The target is the bacterial copper chaperone CopZ.

Target sequence: MKITTFTAPEIECQGCASAIKKSVGAIAGVSEVQVDVDAKRVTIQHEDATPVSAITAAVEKAGFSALEA

Starting binder sequence: SPYDFSEAELLEIEELTNLAMRVAEEEGPGNPEAVRLIEILLEKLGIDLNLGKTFRDKRELAFGIVDKLGVSKRVKSDIKSLAEIMIQIQAQ

Modelled complex:
């Protein structure tokens, strides 16, 4: 299991958080998605085999940026 | 203009927001009743999501109007969440 964390500056509400959770949570090998709306931070627990590029692509497909800290 | 709502109109906006949130939470955000309530709310606010080309453009135009409303921070956050539901539905 690996943990991937990034900042999505467009997050402004729980609706934004839900959109990210839905898009990223649909990826095979993702077990948990946590969103801190105040910090605009996304934390994903996933299998080692899950490509980080698939996670960031899903975030961008939902209309958010994935910026590394 | 979207910032010149009367007190009665702001109360109506808050009541509609509360109802839409409840229906979306209880029945699911894609539920037709929730979608219809959100559409009515956005129309009352003068928010036309079709004027935005991208997710980011749609958020900027919607959230910009919401930020200027004379309602509580909680109500603003709820309206933004409801607008996001519609933005995501349009992308499907």
């Amino acid at each position: 299991m690996k943990i991937t964390t990034f900042t999505a500056p467009e997050i402004e509400c729980q609706g934004c958080a839900s959109a990210i959770k839905k898009s990223v949570g649909a990826i095979a090998g993702v077990s948990e998605v946590q969103v801190d709306v105040d910090a605009k931070r996304v934390t994903i627990q996933h299998e080692d085999a899950t490509p980080v590029s698939a996670i960031t692509a899903a975030v961008e497909k939902a209309g958010f940026s994935a910026l590394e800290a | 203009s979207p910032y010149d709502f009367s007190e009665a109109e702001l109360l109506e906006i808050e009541e509609l927001t509360n109802l839409a949130m409840r229906v979306a939470e209880e029945e699911g955000p894609g539920n037709p009743e929730a979608v219809r309530l959100i559409e009515i709310l956005l129309e009352k606010l003068g928010i036309d999501l079709n004027l935005g080309k991208t997710f980011r453009d749609k958020r900027e135009l919607a959230f910009g109007i919401v930020d200027k409303l004379g309602v509580s921070k909680r109500v603003k956050s709820d309206i933004k969440s409801l607008a996001e539901i519609m933005i995501q539905i349009q992308a499907q």

All structures and binding outcomes described here were predicted by computer, and none was measured.

The first variant carried R59I, in helix 3 of the binder, and was predicted to weaken binding greatly. In the starting design, the arginine hydrogen-bonded to the backbone of target A62 and G63 and lay against target F64. With isoleucine, the binder could not be placed reliably on CopZ. A short, branched hydrocarbon cannot make those hydrogen bonds, which was a likely part of the cost.

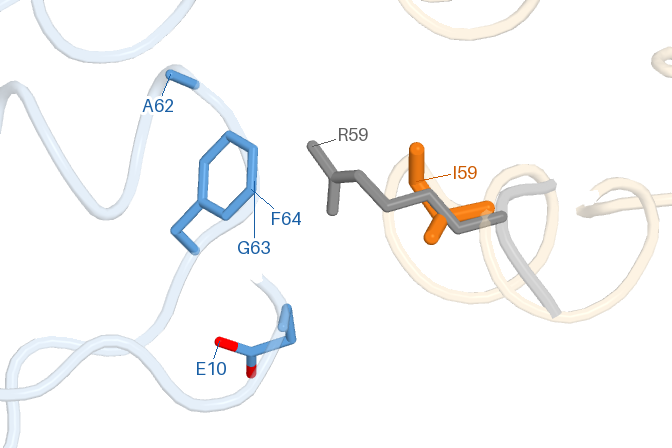
R59I laid onto the earlier design's pose, with the old side chain in gray, the new one in orange and target E10, A62, G63 and F64 in blue. The close-ups each come from a single predicted structure, whose polar contacts are dashed; the text follows the consensus of the predictions, so the two can differ.

Combining R59G with E84Y, in helix 4, was also expected to give a much weaker binder. Glycine removed the side chain that had reached the target backbone, while tyrosine put a bulky ring where the glutamate had rested against target G15 and C16. No dependable model of the complex emerged, and the effects of the two substitutions could not be separated.

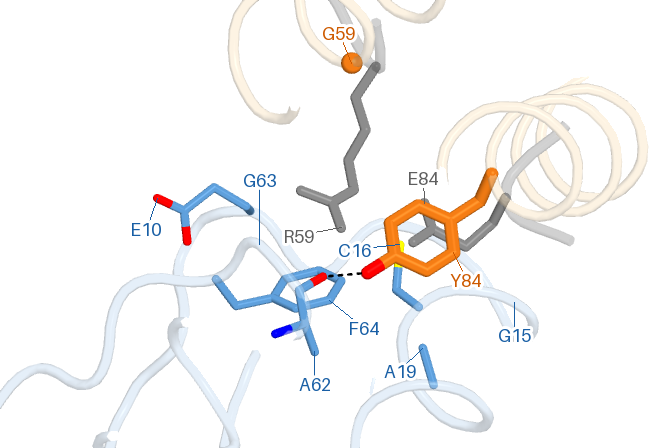
E84Y and R59G, shown with target G15, C16, A62, G63 and F64.

F63H, in helix 3, was predicted to weaken binding sharply. The phenylalanine had lain across target E12 and C16. Histidine keeps a flat ring but is smaller and more polar, so it may have covered that patch poorly, although the variant's placement was too uncertain to show its contacts.

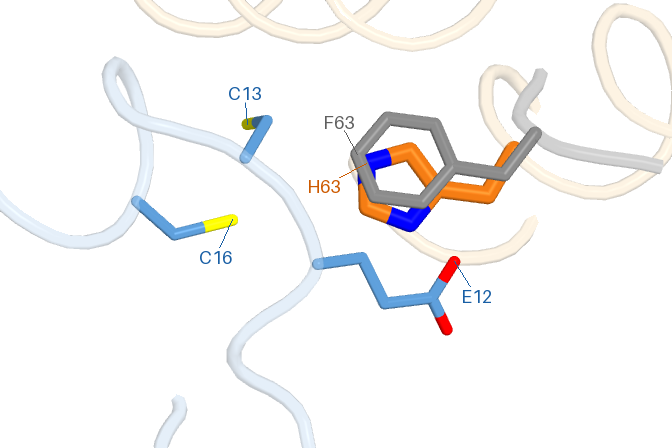
F63H beside target E12, C13 and C16.

With R59W, the expected result was again a far weaker binder, and the starting design remained the running best. There was no trustworthy bound arrangement to inspect. Tryptophan offers plenty of surface, but its broad, rigid ring probably could not both fit beside target F64 and reach the backbone as the flexible arginine had.

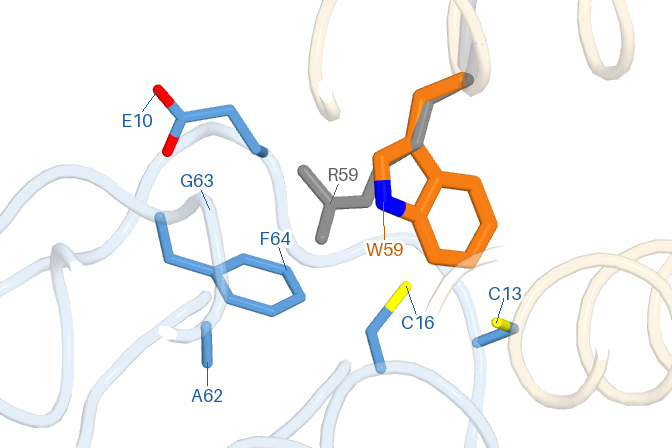
R59W overlaid on the earlier design's pose, among target E10, C16, A62, G63 and F64.

The next variant paired G30E, in a loop, with F55P, in helix 3, and was predicted to strengthen binding substantially. The glycine had made no lasting contact, whereas the glutamate formed a salt bridge with target K22. Proline kept the phenylalanine's contact with target A62 but gave up target G63, against which binder R56 now settled. The new charge pair was a plausible source of the gain, though this variant alone could not assign the credit. Both substitutions were carried forward in the new running best.

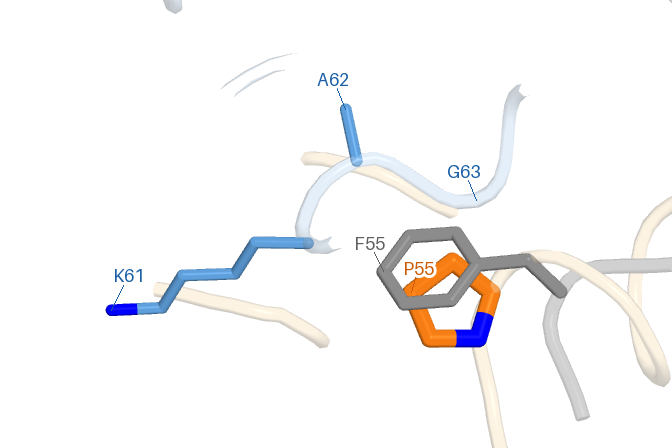
F55P next to target K61, A62 and G63.

F63N together with S77L, in helix 4, was expected to make a much weaker binder. The asparagine hydrogen-bonded to target E12 but lost the ring's contact with target C16, and binder K80 came away from target C13. Binder D67 no longer sat near the like charge of target E12, yet any relief was evidently too small to compensate. Leucine, like the serine before it, only grazed target E12 and C13, so the contacts pointed toward F63N without isolating it.

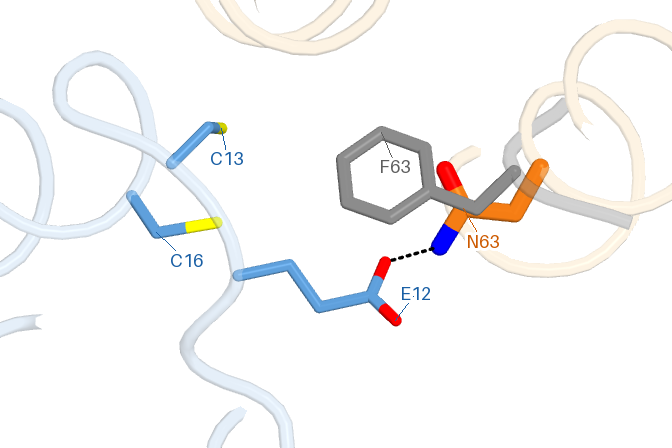
F63N with target E12, C13 and C16.

Two substitutions in helix 4, S77Y and Q88M, were predicted to weaken binding severely. Where the serine had been at the fringe of the interface, tyrosine pressed against target C13 and Q14 and hydrogen-bonded to the latter's backbone. Methionine retained the glutamine's contact with target A19 and also reached target K22. These added contacts did not explain the loss.

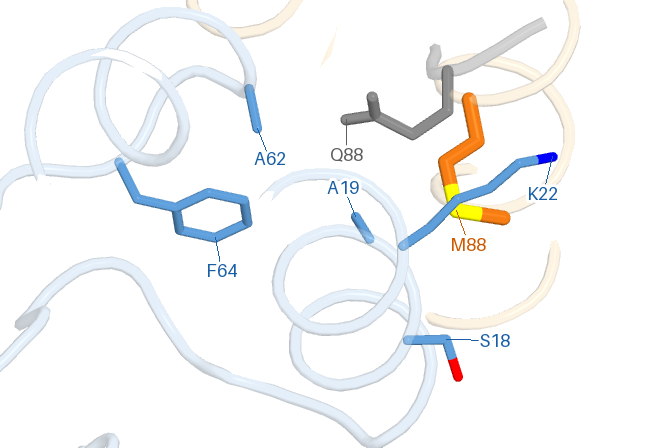
Q88M among target S18, A19, K22, A62 and F64.

On its own, E30T was expected to yield a weaker binder than the running best. Threonine, short and uncharged, lost the salt bridge to target K22 and found no stable contact in its place. Since binder P55 was unchanged, this suggested that the glutamate had supplied at least part of the earlier gain, and it was retained.

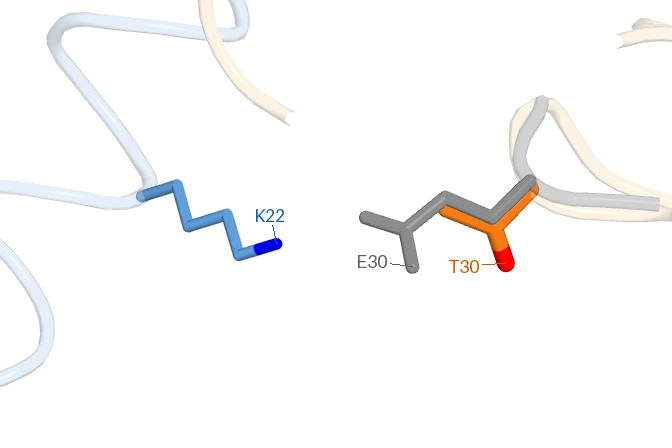
E30T and target K22.

A large predicted weakening of binding followed from F63V. Valine still touched target E12 but no longer reached target C16. As with asparagine at this position, binder D67 ceased to lie close to target E12, to no net benefit. Hydrophobic character alone therefore seemed insufficient, and the size of the phenyl ring probably mattered too.

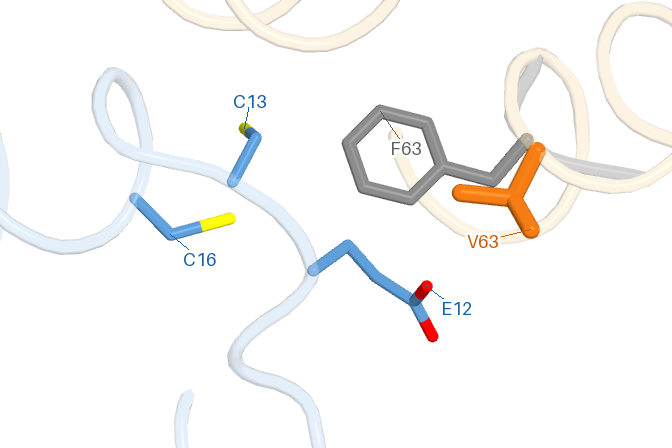
F63V alongside target E12, C13 and C16.

F63H was then made in the running best that carried E30 and P55, and was once more predicted to weaken binding greatly. This time the contacts could be read: histidine met target E12 but not target C16. Asparagine, valine and histidine had thus all lost the same cysteine contact, which suggested that a large nonpolar ring was needed to span both target residues.

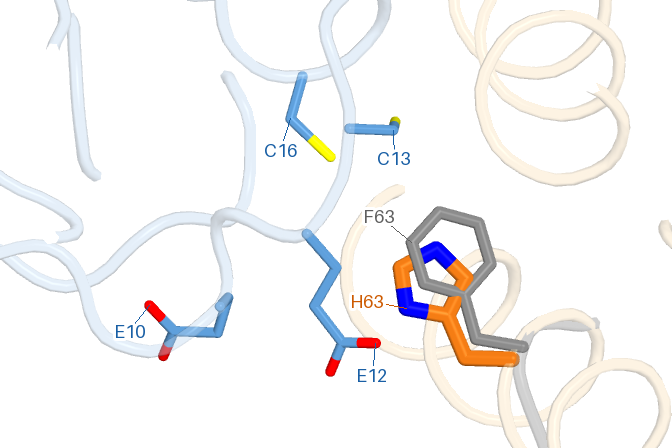
F63H with target E10, E12, C13 and C16.

The combination of P55I and Q88L was predicted to leave binding essentially unchanged. Isoleucine only brushed target K61, A62 and G63, where proline had sat against A62, and leucine took over the glutamine's contact with target A19. Both binder positions appeared to have some latitude, unless opposing effects had cancelled. The running best kept P55 and Q88.

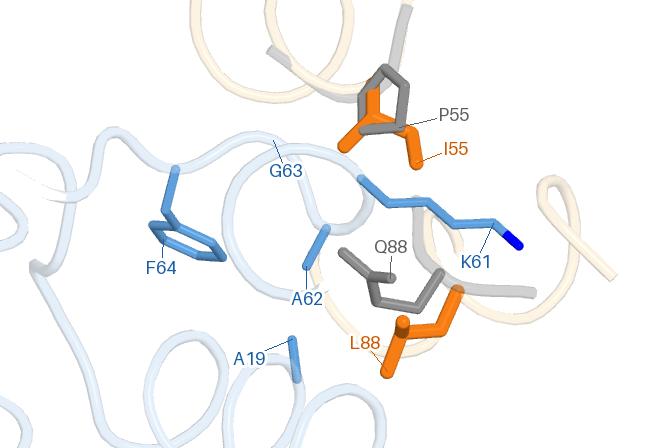
Q88L and P55I, shown with target A19, K61, A62, G63 and F64.

A variant with R56L in helix 3 and K80R in helix 4 was expected to be a far weaker binder. Binder R56 had formed salt bridges with target E10 and E60 and leaned on target G63, whereas leucine merely rested against E10. The arginine at binder position 80 preserved both the lysine's salt bridge to target E12 and its contact with target C13. Loss of the positive charge between two target glutamates was therefore the likelier cause, although neither substitution was tried alone.

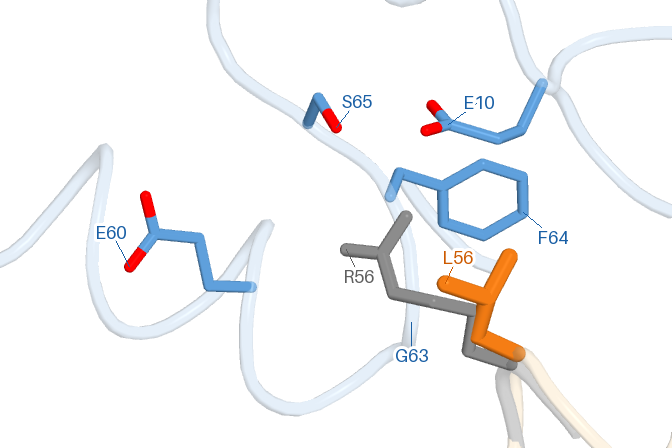
R56L among target E10, E60, G63, F64 and S65.

R56T with E84T was likewise predicted to weaken binding by a wide margin. Binder T56 made a hydrogen bond to the backbone of target G63 but could not replace the salt bridges. Binder T84 touched only target G15, where the glutamate had also reached target C16 and A19. Nearby, binder R59 gained contact with target E10 and lost its hydrogen bond to the backbone of target A62. The missing positive charge and the shorter reach at position 84 could both have contributed.

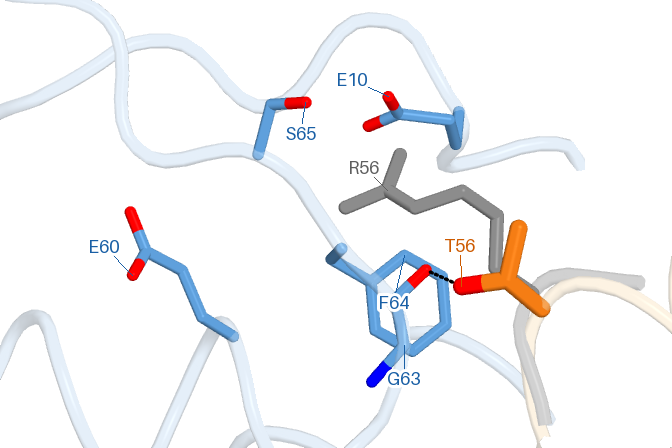
R56T with target E10, E60, G63, F64 and S65.

E84M alone was predicted to strengthen binding, and this variant became the running best. Methionine kept the contacts with target G15 and C16 and exchanged target A19 for F64. The glutamate had made no salt bridge on this largely nonpolar patch, so a long, flexible, uncharged side chain plausibly suited it better. Binder R59 again traded its hydrogen bond to target A62 for contact with target E10. Because that shift had now accompanied both a loss and a gain, it was unlikely to have decided either.

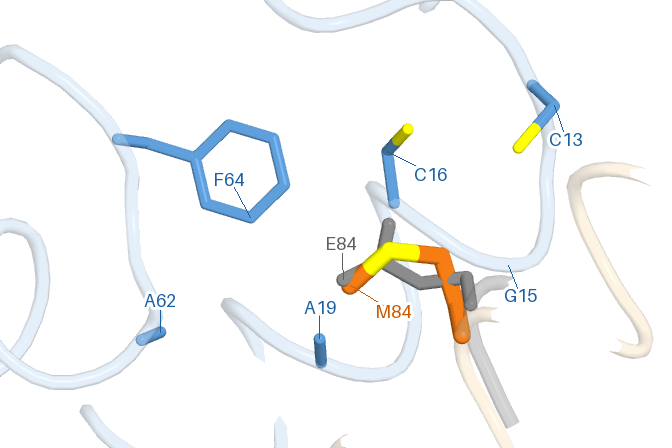
E84M surrounded by target C13, G15, C16, A19, A62 and F64.

Against this running best, K80L was expected to produce a much weaker binder. Leucine maintained the contact with target C13 but gave up the salt bridge to target E12. Binder D67 was also no longer close to that glutamate, which did not make up the difference. The lysine's value therefore seemed to lie largely in its charged tip, for which a hydrocarbon was no substitute.

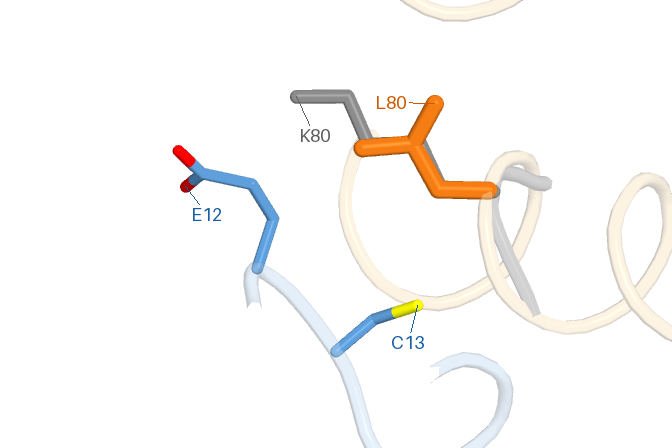
K80L beside target E12 and C13.

R59Y was predicted to weaken binding and was not carried forward. Tyrosine preserved the arginine's contacts with target E10 and F64 and its hydrogen bond to the backbone of target G63, and also lay against that glycine. However, the positive charge was gone, and binder R56 lost its salt bridge to target E60. Keeping the hydrogen bond may explain why the setback was milder than with the other replacements for this arginine, though those had been made in the starting design.

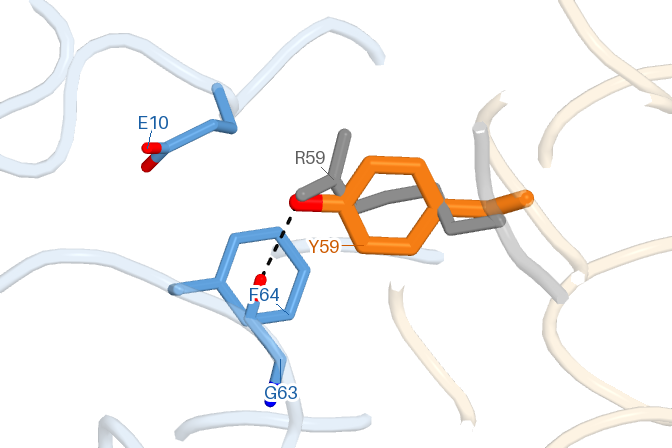
R59Y with target E10, G63 and F64.

The best design overall carried G30E, F55P and E84M, and was expected to be a far stronger binder than the starting design, with a confidently modelled interface.

Final binder sequence: SPYDFSEAELLEIEELTNLAMRVAEEEGPENPEAVRLIEILLEKLGIDLNLGKTPRDKRELAFGIVDKLGVSKRVKSDIKSLAMIMIQIQAQ

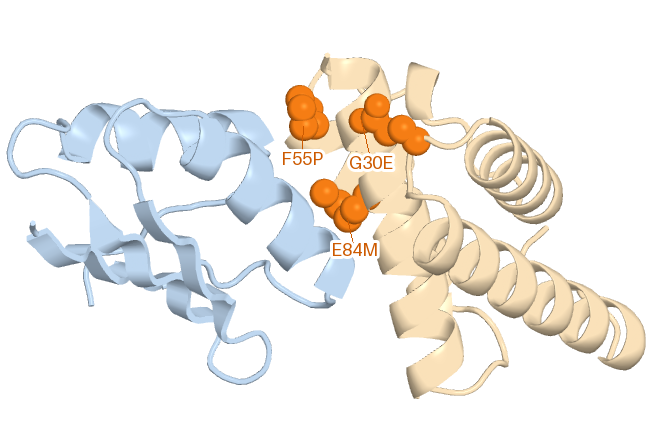
The whole final complex, with the target in pale blue, the binder in pale orange and the side chains changed by G30E, F55P and E84M as orange spheres.

Taken together, the predictions favored a binder that covered the patch around target G15, C16 and F64 and answered the surrounding charges. At the center, they preferred phenylalanine at binder position 63, spanning target E12 and C16, and the long, nonpolar methionine at position 84. Arginine was the best residue tried at binder position 59, where it lay against target E10 and F64 while hydrogen-bonding to the backbone of target G63. Around these, the favored salt bridges joined binder R56 to target E10 and E60, binder K80 to target E12, and binder E30 to target K22. Binder S81 hydrogen-bonded to the backbone of target G15 but was never varied, while binder positions 55 and 88 accepted isoleucine and leucine together.

The predictions disfavored smaller or more polar residues at binder position 63, and uncharged replacements at positions 30, 59 and 80. The same probably held at position 56, although it was changed only alongside other substitutions. Nor did they reward extra contact for its own sake, since tyrosine at binder position 77 and methionine at 88 together touched more of CopZ and were still expected to make a much weaker binder.